# Side-chain replacements in a minibinder against a class I SAM-dependent methyltransferase

The target is a class I SAM-dependent methyltransferase, or possibly one domain of it.

Target sequence: MSAHPPSSIERESAERHGQQHACACVEPQPPGWRQRLAQWRREQLLRNALNEAGEPGLVLDVACGVGRYWPVLGEHGNRVILAADPSPDTLKHARTHHSTSLLTRIRTLQSSAFSIGLSANAVDCIVCSTLFQHLACAEHRMALLQEFQRVSRDTLIVVVRLAGRCNWVAGLATQAPGVGKNQLEAEFKAAGFKILMHQDVLPGIAATRVYVLRKLSQD

Starting binder sequence: SKAFKRILRNIGGKPTKEHVDPPRTVIHFMKQFRDFAKKHGGLSKEEIEDLKRVIREYDEALEMEERML

This is the structural model for those sequences.
């Protein structure tokens, strides 16, 4: 098994993520309708994924960035939301983007997704909406899945980009290559998850897919 | 037309219950989003008109393909 230098890879991803947010905040340009359609669909798919996961009561939003999905997570009043990101600046920035009432529902923690500062089985469900889709290396994806398997008691919701799909949303920034579907699904199973469902953001056109996974019983 | 045929081939390839629905499903989502944006805002008038144009182009392309089948 390769070593776990997760801080370097996660730091690089967080730096790209934080840099994008900083640029938008300083000189924001509204995204085109294609980007907004994709975001609107991602929100719908997250709602569907949470329902399929059994409407989990304690959810960890890992590598949460500015908390883009906190409003969706907070739609259920009984849900407790933990939000993790390795960058304290990103977490501080995220708090400026949300209402006071929503923020009372959010507990943030500075934590690497590769070494989450929570005990085994600490949360009901992990949502990873950003970091996983940027990992090109199978070893890094597997390391992340192993940590998610340790920390989640039940389910995992991950957003991925699949290889071999056309992306008609032209004009967006350069996108990382996708992952092969068969390889990715084998990785999920090897990490101890079964697939409950998946949905595509824009079926047949966009490469982005949301998976809902359930942790298999050990033994 | 060439892009349209690629889209149809991608959709009409080896679909399964777990795979992407045909282009009509995508057009359906575009129409739902258009209506959402018109009701709740979030898109400029120019952006809404561009979205309407794209929806129309896809509808016309799908109707043309159905007549050819």
């Amino acid at each position: 098994m390769s070593a776990h230098p997760p801080s370097s890879i996660e730091r690089e991803s967080a730096e790209r993520h934080g840099q994008q947010h900083a640029c938008a905040c300083v000189e924001p340009q509204p995204p085109g309708w294609r980007q907004r359609l994709a975001q609107w669909r991602r929100e719908q798919l997250l709602r569907n994924a949470l329902n399929e996961a059994g409407e989990p009561g304690l959810v960890l939003d890992v590598a949460c960035g500015v908390g883009r999905y906190w409003p969706v997570l907070g739609e259920h009043g009984n849900r407790v939301i933990l939000a993790a990101d390795p960058s304290p600046d990103t977490l501080k920035h995220a708090r400026t983007h949300h209402s006071t009432s929503l923020l009372t529902r959010i507990r943030t923690l500075q934590s690497s997704a590769f070494s989450i500062g929570l005990s085994a089985n600490a949360v009901d469900c992990i949502v990873c909406s950003t970091l996983f889709q940027h990992l090109a290396c199978a070893e890094h994806r597997m390391a992340l899945l192993q940590e998610f398997q340790r920390v989640s008691r039940d389910t995992l919701i991950v957003v991925v980009r699949l290889a071999g799909r056309c992306n008609w949303v032209a004009g967006l920034a350069t996108q990382a290559p996708g992952v092969g579907k068969n390889q990715l699904e084998a990785e999920f199973k090897a990490a101890g998850f079964k697939i409950l469902m998946h949905q595509d953001v824009l079926p047949g056109i966009a490469a982005t897919r949301v998976y809902v996974l359930r942790k298999l019983s050990q033994d | 037309s060439k892009a349209f045929k690629r889209i149809l081939r991608n959709i009409g390839g080896k679909p399964t219950k777990e795979h992407v629905d045909p282009p009509r499903t995508v057009i359906h989502f575009m129409k739902q989003f258009r209506d959402f944006a018109k009701k709740h805002g979030g898109l400029s008038k120019e952006e809404i008109e561009d979205l309407k144009r794209v929806i129309r182009e896809y509808d016309e392309a799908l109707e043309m393909e159905e007549r050819m089948l």

All structures and outcomes below are computed predictions, and none has been checked by experiment.

1. The binder's L51→E variant is predicted to bind the target less strongly than the parent sequence, here the starting binder. L51, in helix 3, rests against target W33, whereas the glutamate variant cannot be placed on the target with confidence. A likely reason is that a carboxylate is costly to bury against a tryptophan ring. L51 stays.

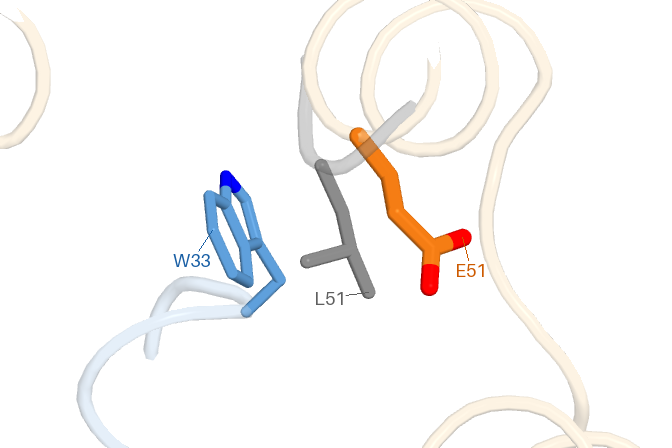
Binder replacement L51→E beside target W33, with the old side chain in gray, the new one in orange and the target in blue. Dashes in these pictures mark polar contacts in a single prediction; some don't hold up in repeat predictions, and the text doesn't count them.

2. Variant P22→E, modelled against the target: a gain in affinity. In binder helix 2, P22 has no lasting contact with the target, while E22 hydrogen-bonds to target W168 and packs against both W168 and P203. The binder shifts, bringing its I7 and P23 onto W168 too. The gain may come from these contacts, from relieving the helix of a proline, or from both. E22 enters the parent sequence.

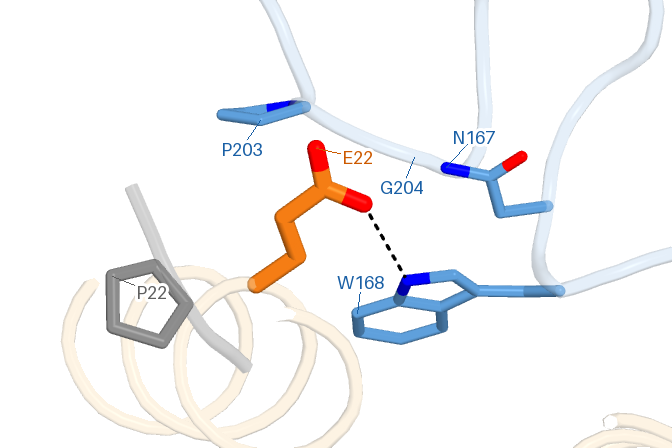
Binder replacement P22→E with target N167, W168, P203 and G204.

3. Once F29→M and L51→A are in the binder, affinity is expected to be lower than that of the parent sequence. Both positions keep their partners: M29 in helix 2 meets target R41 and P203, and A51 meets target W33. The pose moves, however. Binder I7 reaches target I205, and target W168 gains packing from binder M30 and a hydrogen bond from Y58, while binder P23 and Q32 leave target W168 and W40, respectively. Alanine may cover W33 too thinly, but its effect cannot be separated from that of the methionine. Neither is kept.

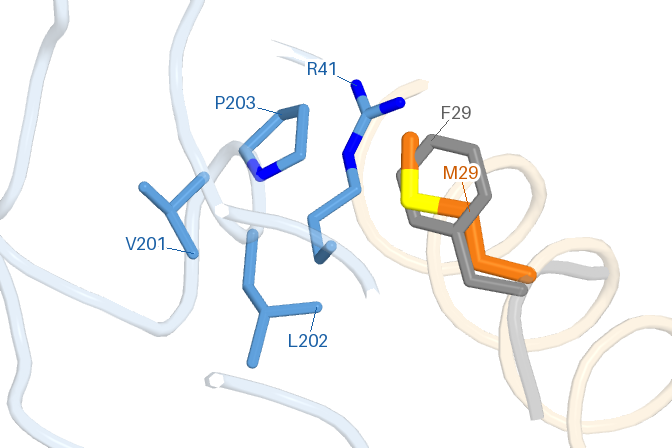
Binder replacement F29→M with target R41, V201, L202 and P203.

4. In the model, it seems that the D50→I variant binds far less strongly than the parent sequence. Binder D50, in helix 3, both hydrogen-bonds to target W33 and lies against it. With isoleucine, no reliable binding pose emerges. Its side chain cannot accept a hydrogen bond, which suggests that W33 needs a polar partner here alongside its nonpolar neighbours. D50 stays.

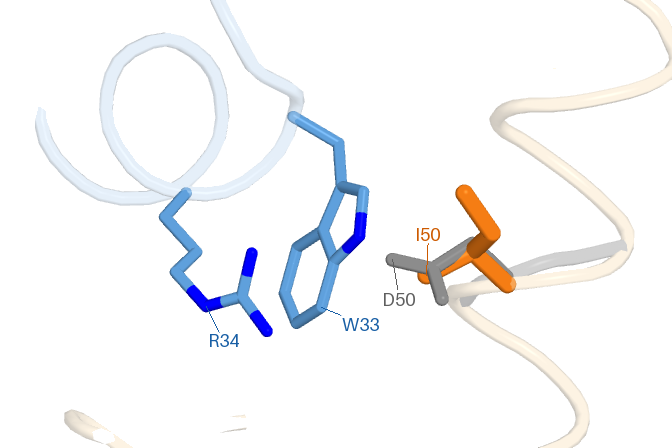
Binder replacement D50→I, with the variant laid onto the parent sequence's pose, beside target W33 and R34.

5. The candidate with P23→L and V26→L, set against the target: a large predicted gain in affinity. In binder helix 2, position 23 moves from target W168 to V169. V26 touches target W168, L202, P203 and I205, whereas L26 settles on V169 and I205. Binder helix 1 also engages: R6 hydrogen-bonds to the backbone of target V169, and N10 bonds to the backbone of target W168 while packing against that residue. Leucine favors helices and plausibly fits these nonpolar target loops well, though neither replacement is tested alone. Both join the parent sequence.

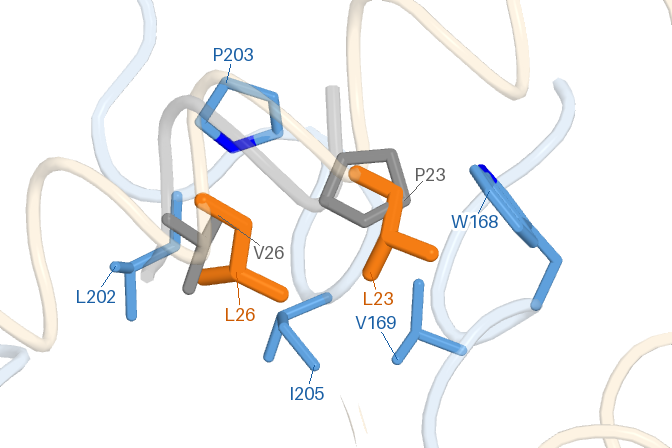
Binder replacements V26→L and P23→L with target W168, V169, L202, P203 and I205.

6. With E47→F in the binder, computed affinity is lower. E47, in helix 3, only grazes target P31, G32 and W33, while the phenylalanine lies against W33 and R36. In exchange, binder G42 loses its backbone hydrogen bond to target R36, and target W33 loses both the packing of binder L43 and the hydrogen bond from D50. The ring appears to displace interactions worth more than those it adds. The parent sequence keeps E47.

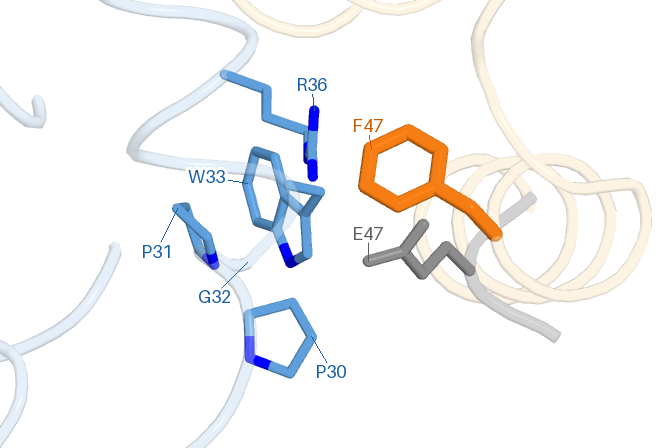
Binder replacement E47→F with target P30, P31, G32, W33 and R36.

7. The variant carrying L26→F and F33→L is predicted to bind far less strongly than the parent sequence. In binder helix 2, F26 gives up target V169, keeps I205 and adds L37, W168, L202 and P203. L33 retains target W33, L37 and W40 but lacks the contact F33 makes with R36. The binder shifts, and its R6, I7 and L23 all let go of target V169. A bulky ring at 26 may pry the binder off that loop, although the smaller residue at 33 could also be responsible. Both replacements are dropped.

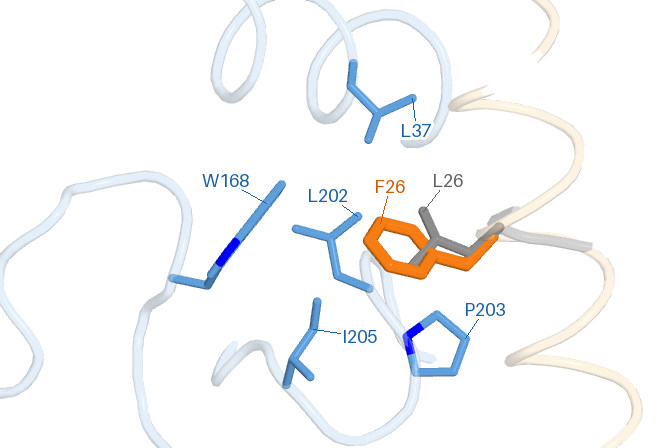
Binder replacement L26→F, with the old binder laid onto the new pose, among target L37, W168, L202, P203 and I205.

8. Variant R6→I, F29→I and E65→M, modelled against the target: a gain in affinity. In binder helix 1, I6 gives up the arginine's hydrogen bond to the target V169 backbone and only brushes V169 and A170. I29 sits against target R41 and P203, as F29 does. Near the end of helix 3, M65 packs against target W168, which E65 hardly reaches. A flexible nonpolar chain on that tryptophan is a plausible source of the gain, but no single replacement can be credited. All three pass into the parent sequence.

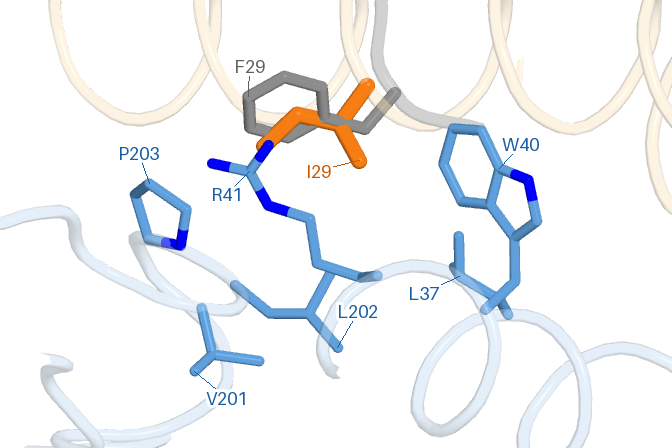
Binder replacement F29→I with target L37, W40, R41, V201, L202 and P203.

9. Once F33→I, Y58→L and M65→V are in the binder, predicted affinity is far lower. I33 holds target L37 and W40 but loses R36. In helix 3, L58 scarcely reaches target V169, on which Y58 rests, and V65 fails to keep the methionine's contact with target W168. Binder Q32 and L43 also come away from target W40 and R36, respectively, while binder N10 picks up target A173 and binder E47 picks up W33. All three new side chains are smaller, so lost reach is a reasonable reading of the combined result. None is carried forward.

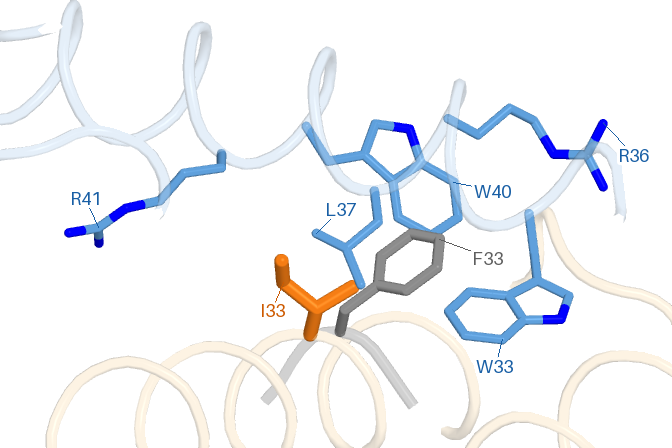
Binder replacement F33→I with target W33, R36, L37, W40 and R41.

10. It seems from the prediction that the candidate with Q32→E, F36→Y and Y58→F binds about as strongly as the parent sequence. Binder positions 32 and 36, in helix 2, remain against target W40, and position 58 remains against target V169. E32 adds a hydrogen bond to target Q44, with no net benefit to the candidate. These replacements roughly preserve size and shape, which probably explains why the packing survives. The parent sequence is unchanged.

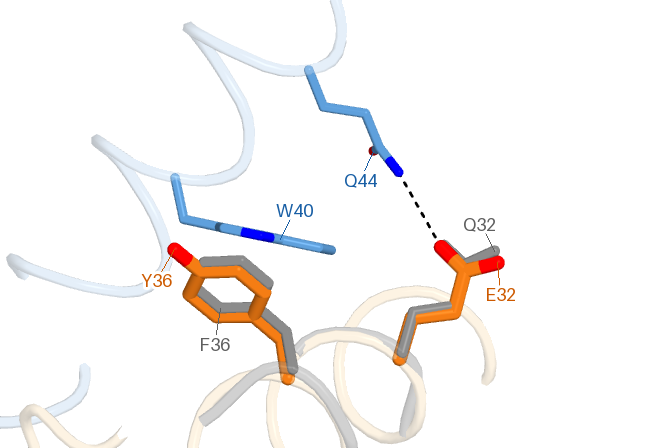
Binder replacements Q32→E and F36→Y with target W40 and Q44.

11. Variant I7→P, H19→W and E47→R, set against the target: a large loss in computed affinity. In binder helix 1, P7 keeps target W168 but loses V169, and nearby N10 loses its hydrogen bond to the target G171 backbone. W19, in helix 2, keeps the histidine's contact with target W168 and adds C166. In the current parent sequence E47 forms a salt bridge with target R36, whereas R47 merely skims target P30, G32 and W33. Both a proline within a helix and a charge reversal beside an arginine are plausible causes. All three replacements are discarded.

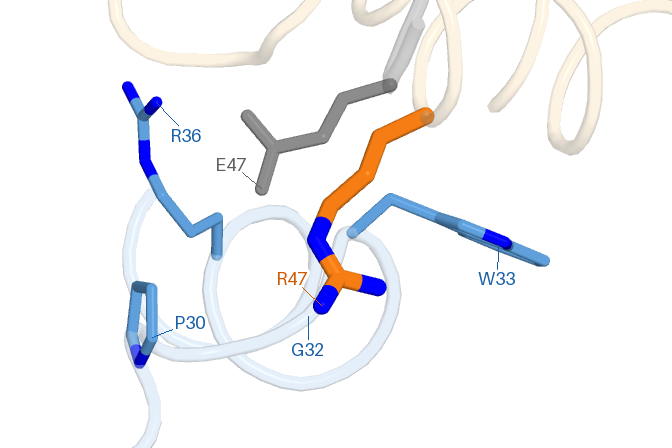
Binder replacement E47→R with target P30, G32, W33 and R36.

12. With Q32→I, F33→K and F36→I in the binder, affinity is expected to be far lower. In the parent sequence these helix 2 positions all meet target W40, and F33 also covers target R36 and L37. The candidate adopts a different pose, in which I32 and I36 have no stable partners and K33 lies against target G204 and I205. Removing both rings and putting a charge into a nonpolar patch probably undoes the fit around W40. The parent sequence stands.

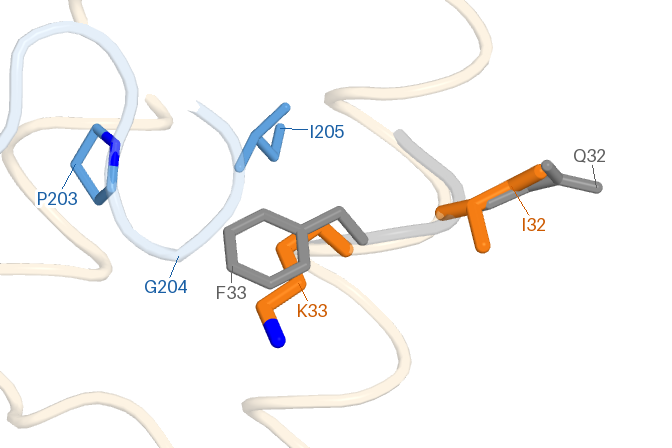
Binder replacements F33→K and Q32→I, with the old binder laid onto the new pose, near target P203, G204 and I205.

13. The I11→R variant is predicted to bind less strongly than the parent sequence. Binder I11, in helix 1, leans on target W168, with which the arginine makes only glancing contact. Neighbouring binder N10 loses both its packing against W168 and its hydrogen bond to the target G171 backbone. A compact nonpolar side chain at 11 seems to help hold helix 1 against this loop. I11 stays.

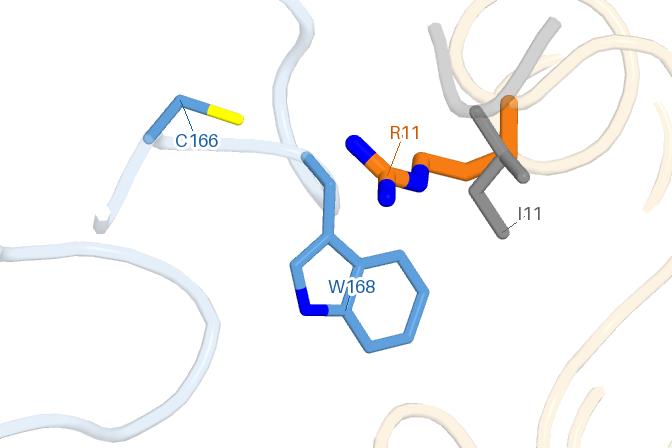
Binder replacement I11→R with target C166 and W168.

14. The candidate with L26→F and I29→Q, modelled against the target: a large loss in affinity. Binder L26 contacts target V169, L202 and I205, while F26 keeps only L202 and turns to L37 and R41. Q29 stays on target R41, now with a hydrogen bond, and trades P203 for Q44. As the pose moves, binder M30 gains target L37, but binder I7 leaves target V169 and N10 loses its bonds to the target backbone at W168 and G171. As in candidate 7, F26 accompanies a loosening of helix 1 from this loop, which implicates the ring without isolating it. Neither replacement is kept.

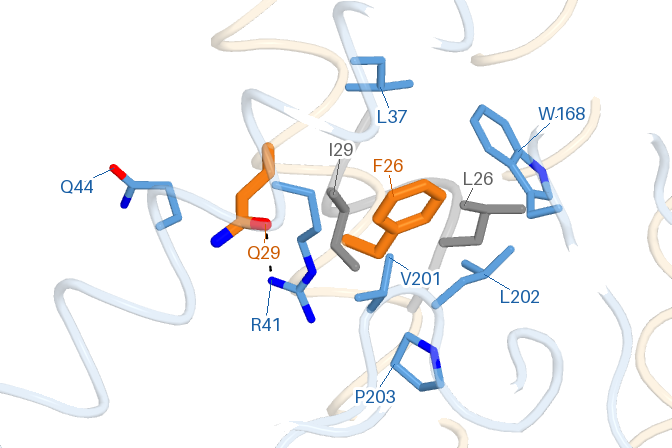
Binder replacements L26→F and I29→Q with target L37, R41, Q44, W168, L202 and P203.

15. Once I11→L is in the binder, predicted affinity is essentially unchanged. Leucine rests against target W168, as isoleucine does. Taken with candidate 13, this suggests that nonpolar character matters more at this position than exact branching. The parent sequence retains I11.

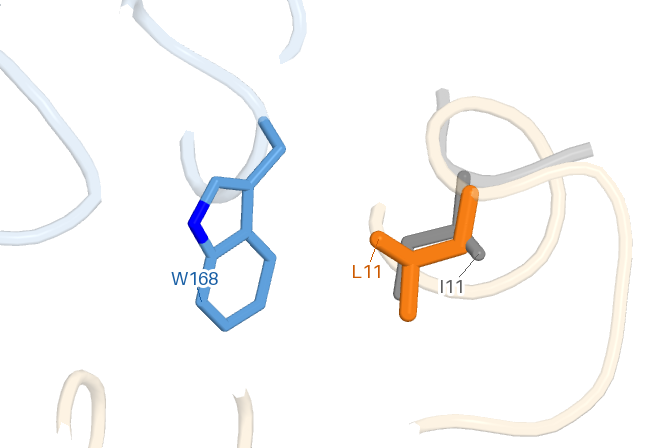
Binder replacement I11→L with target W168.

16. In the model, the G42→V variant seems to bind about as strongly as the parent sequence. Position 42 lies in the loop between binder helices 2 and 3, and either residue makes a backbone hydrogen bond to target R36. The replacement is presumably tolerated because that bond needs no side chain at 42. G42 stays.

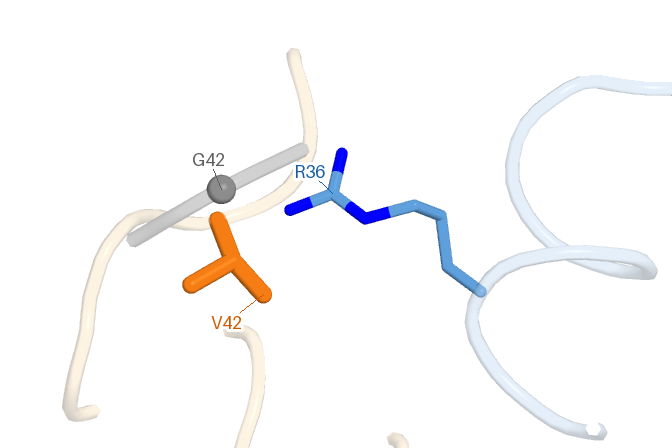
Binder replacement G42→V with target R36.

The best design overall is candidate 8, which carries R6→I, P22→E, P23→L, V26→L, F29→I and E65→M. It is predicted to bind far more strongly than the starting binder, and its interface is modelled with confidence.

Final binder sequence: SKAFKIILRNIGGKPTKEHVDELRTLIHIMKQFRDFAKKHGGLSKEEIEDLKRVIREYDEALEMMERML

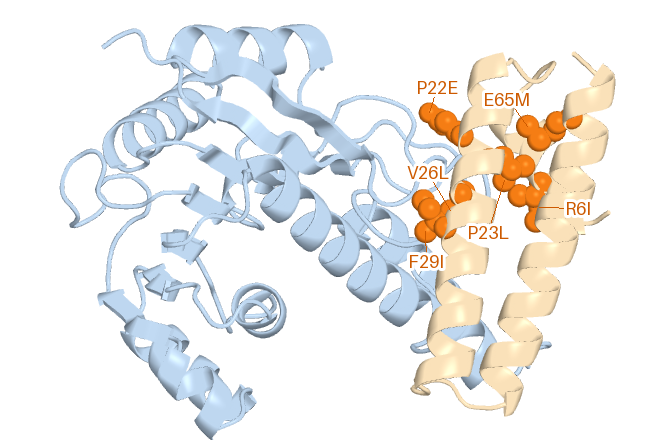
The whole final complex, with the target in pale blue, the binder in pale orange and the side chains that differ from the start as orange spheres.

The predictions favor a binder that covers target W33, W40 and W168 with nonpolar side chains, supported by well-placed polar groups. Around target W33, they favor aliphatic residues at binder 43, 51 and 54. They also favor acids at binder 50, which hydrogen-bonds to W33 and pairs with target R34, and at 47, which pairs with target R36. Against target W40, they favor phenylalanine at binder 33 and an aromatic ring at 36.

On the target loop bearing W168 and V169, the favored binder offers hydrogen bonds from N10 and E22, aliphatic side chains at 7, 11 and 23, a ring at 58 and methionine at 65. Binder L26 and I29 extend the nonpolar surface over target L202, P203 and I205.

The predictions argue against glutamate at binder 51, arginine at 11, and bulky nonpolar residues in place of the acids at 47 and 50. On the less direct evidence of combined replacements, they also disfavor phenylalanine at 26, proline at 7 and loss of the ring at 33. An added contact is seldom favored when it costs the existing hydrogen bonds around target W33 or along the W168 loop.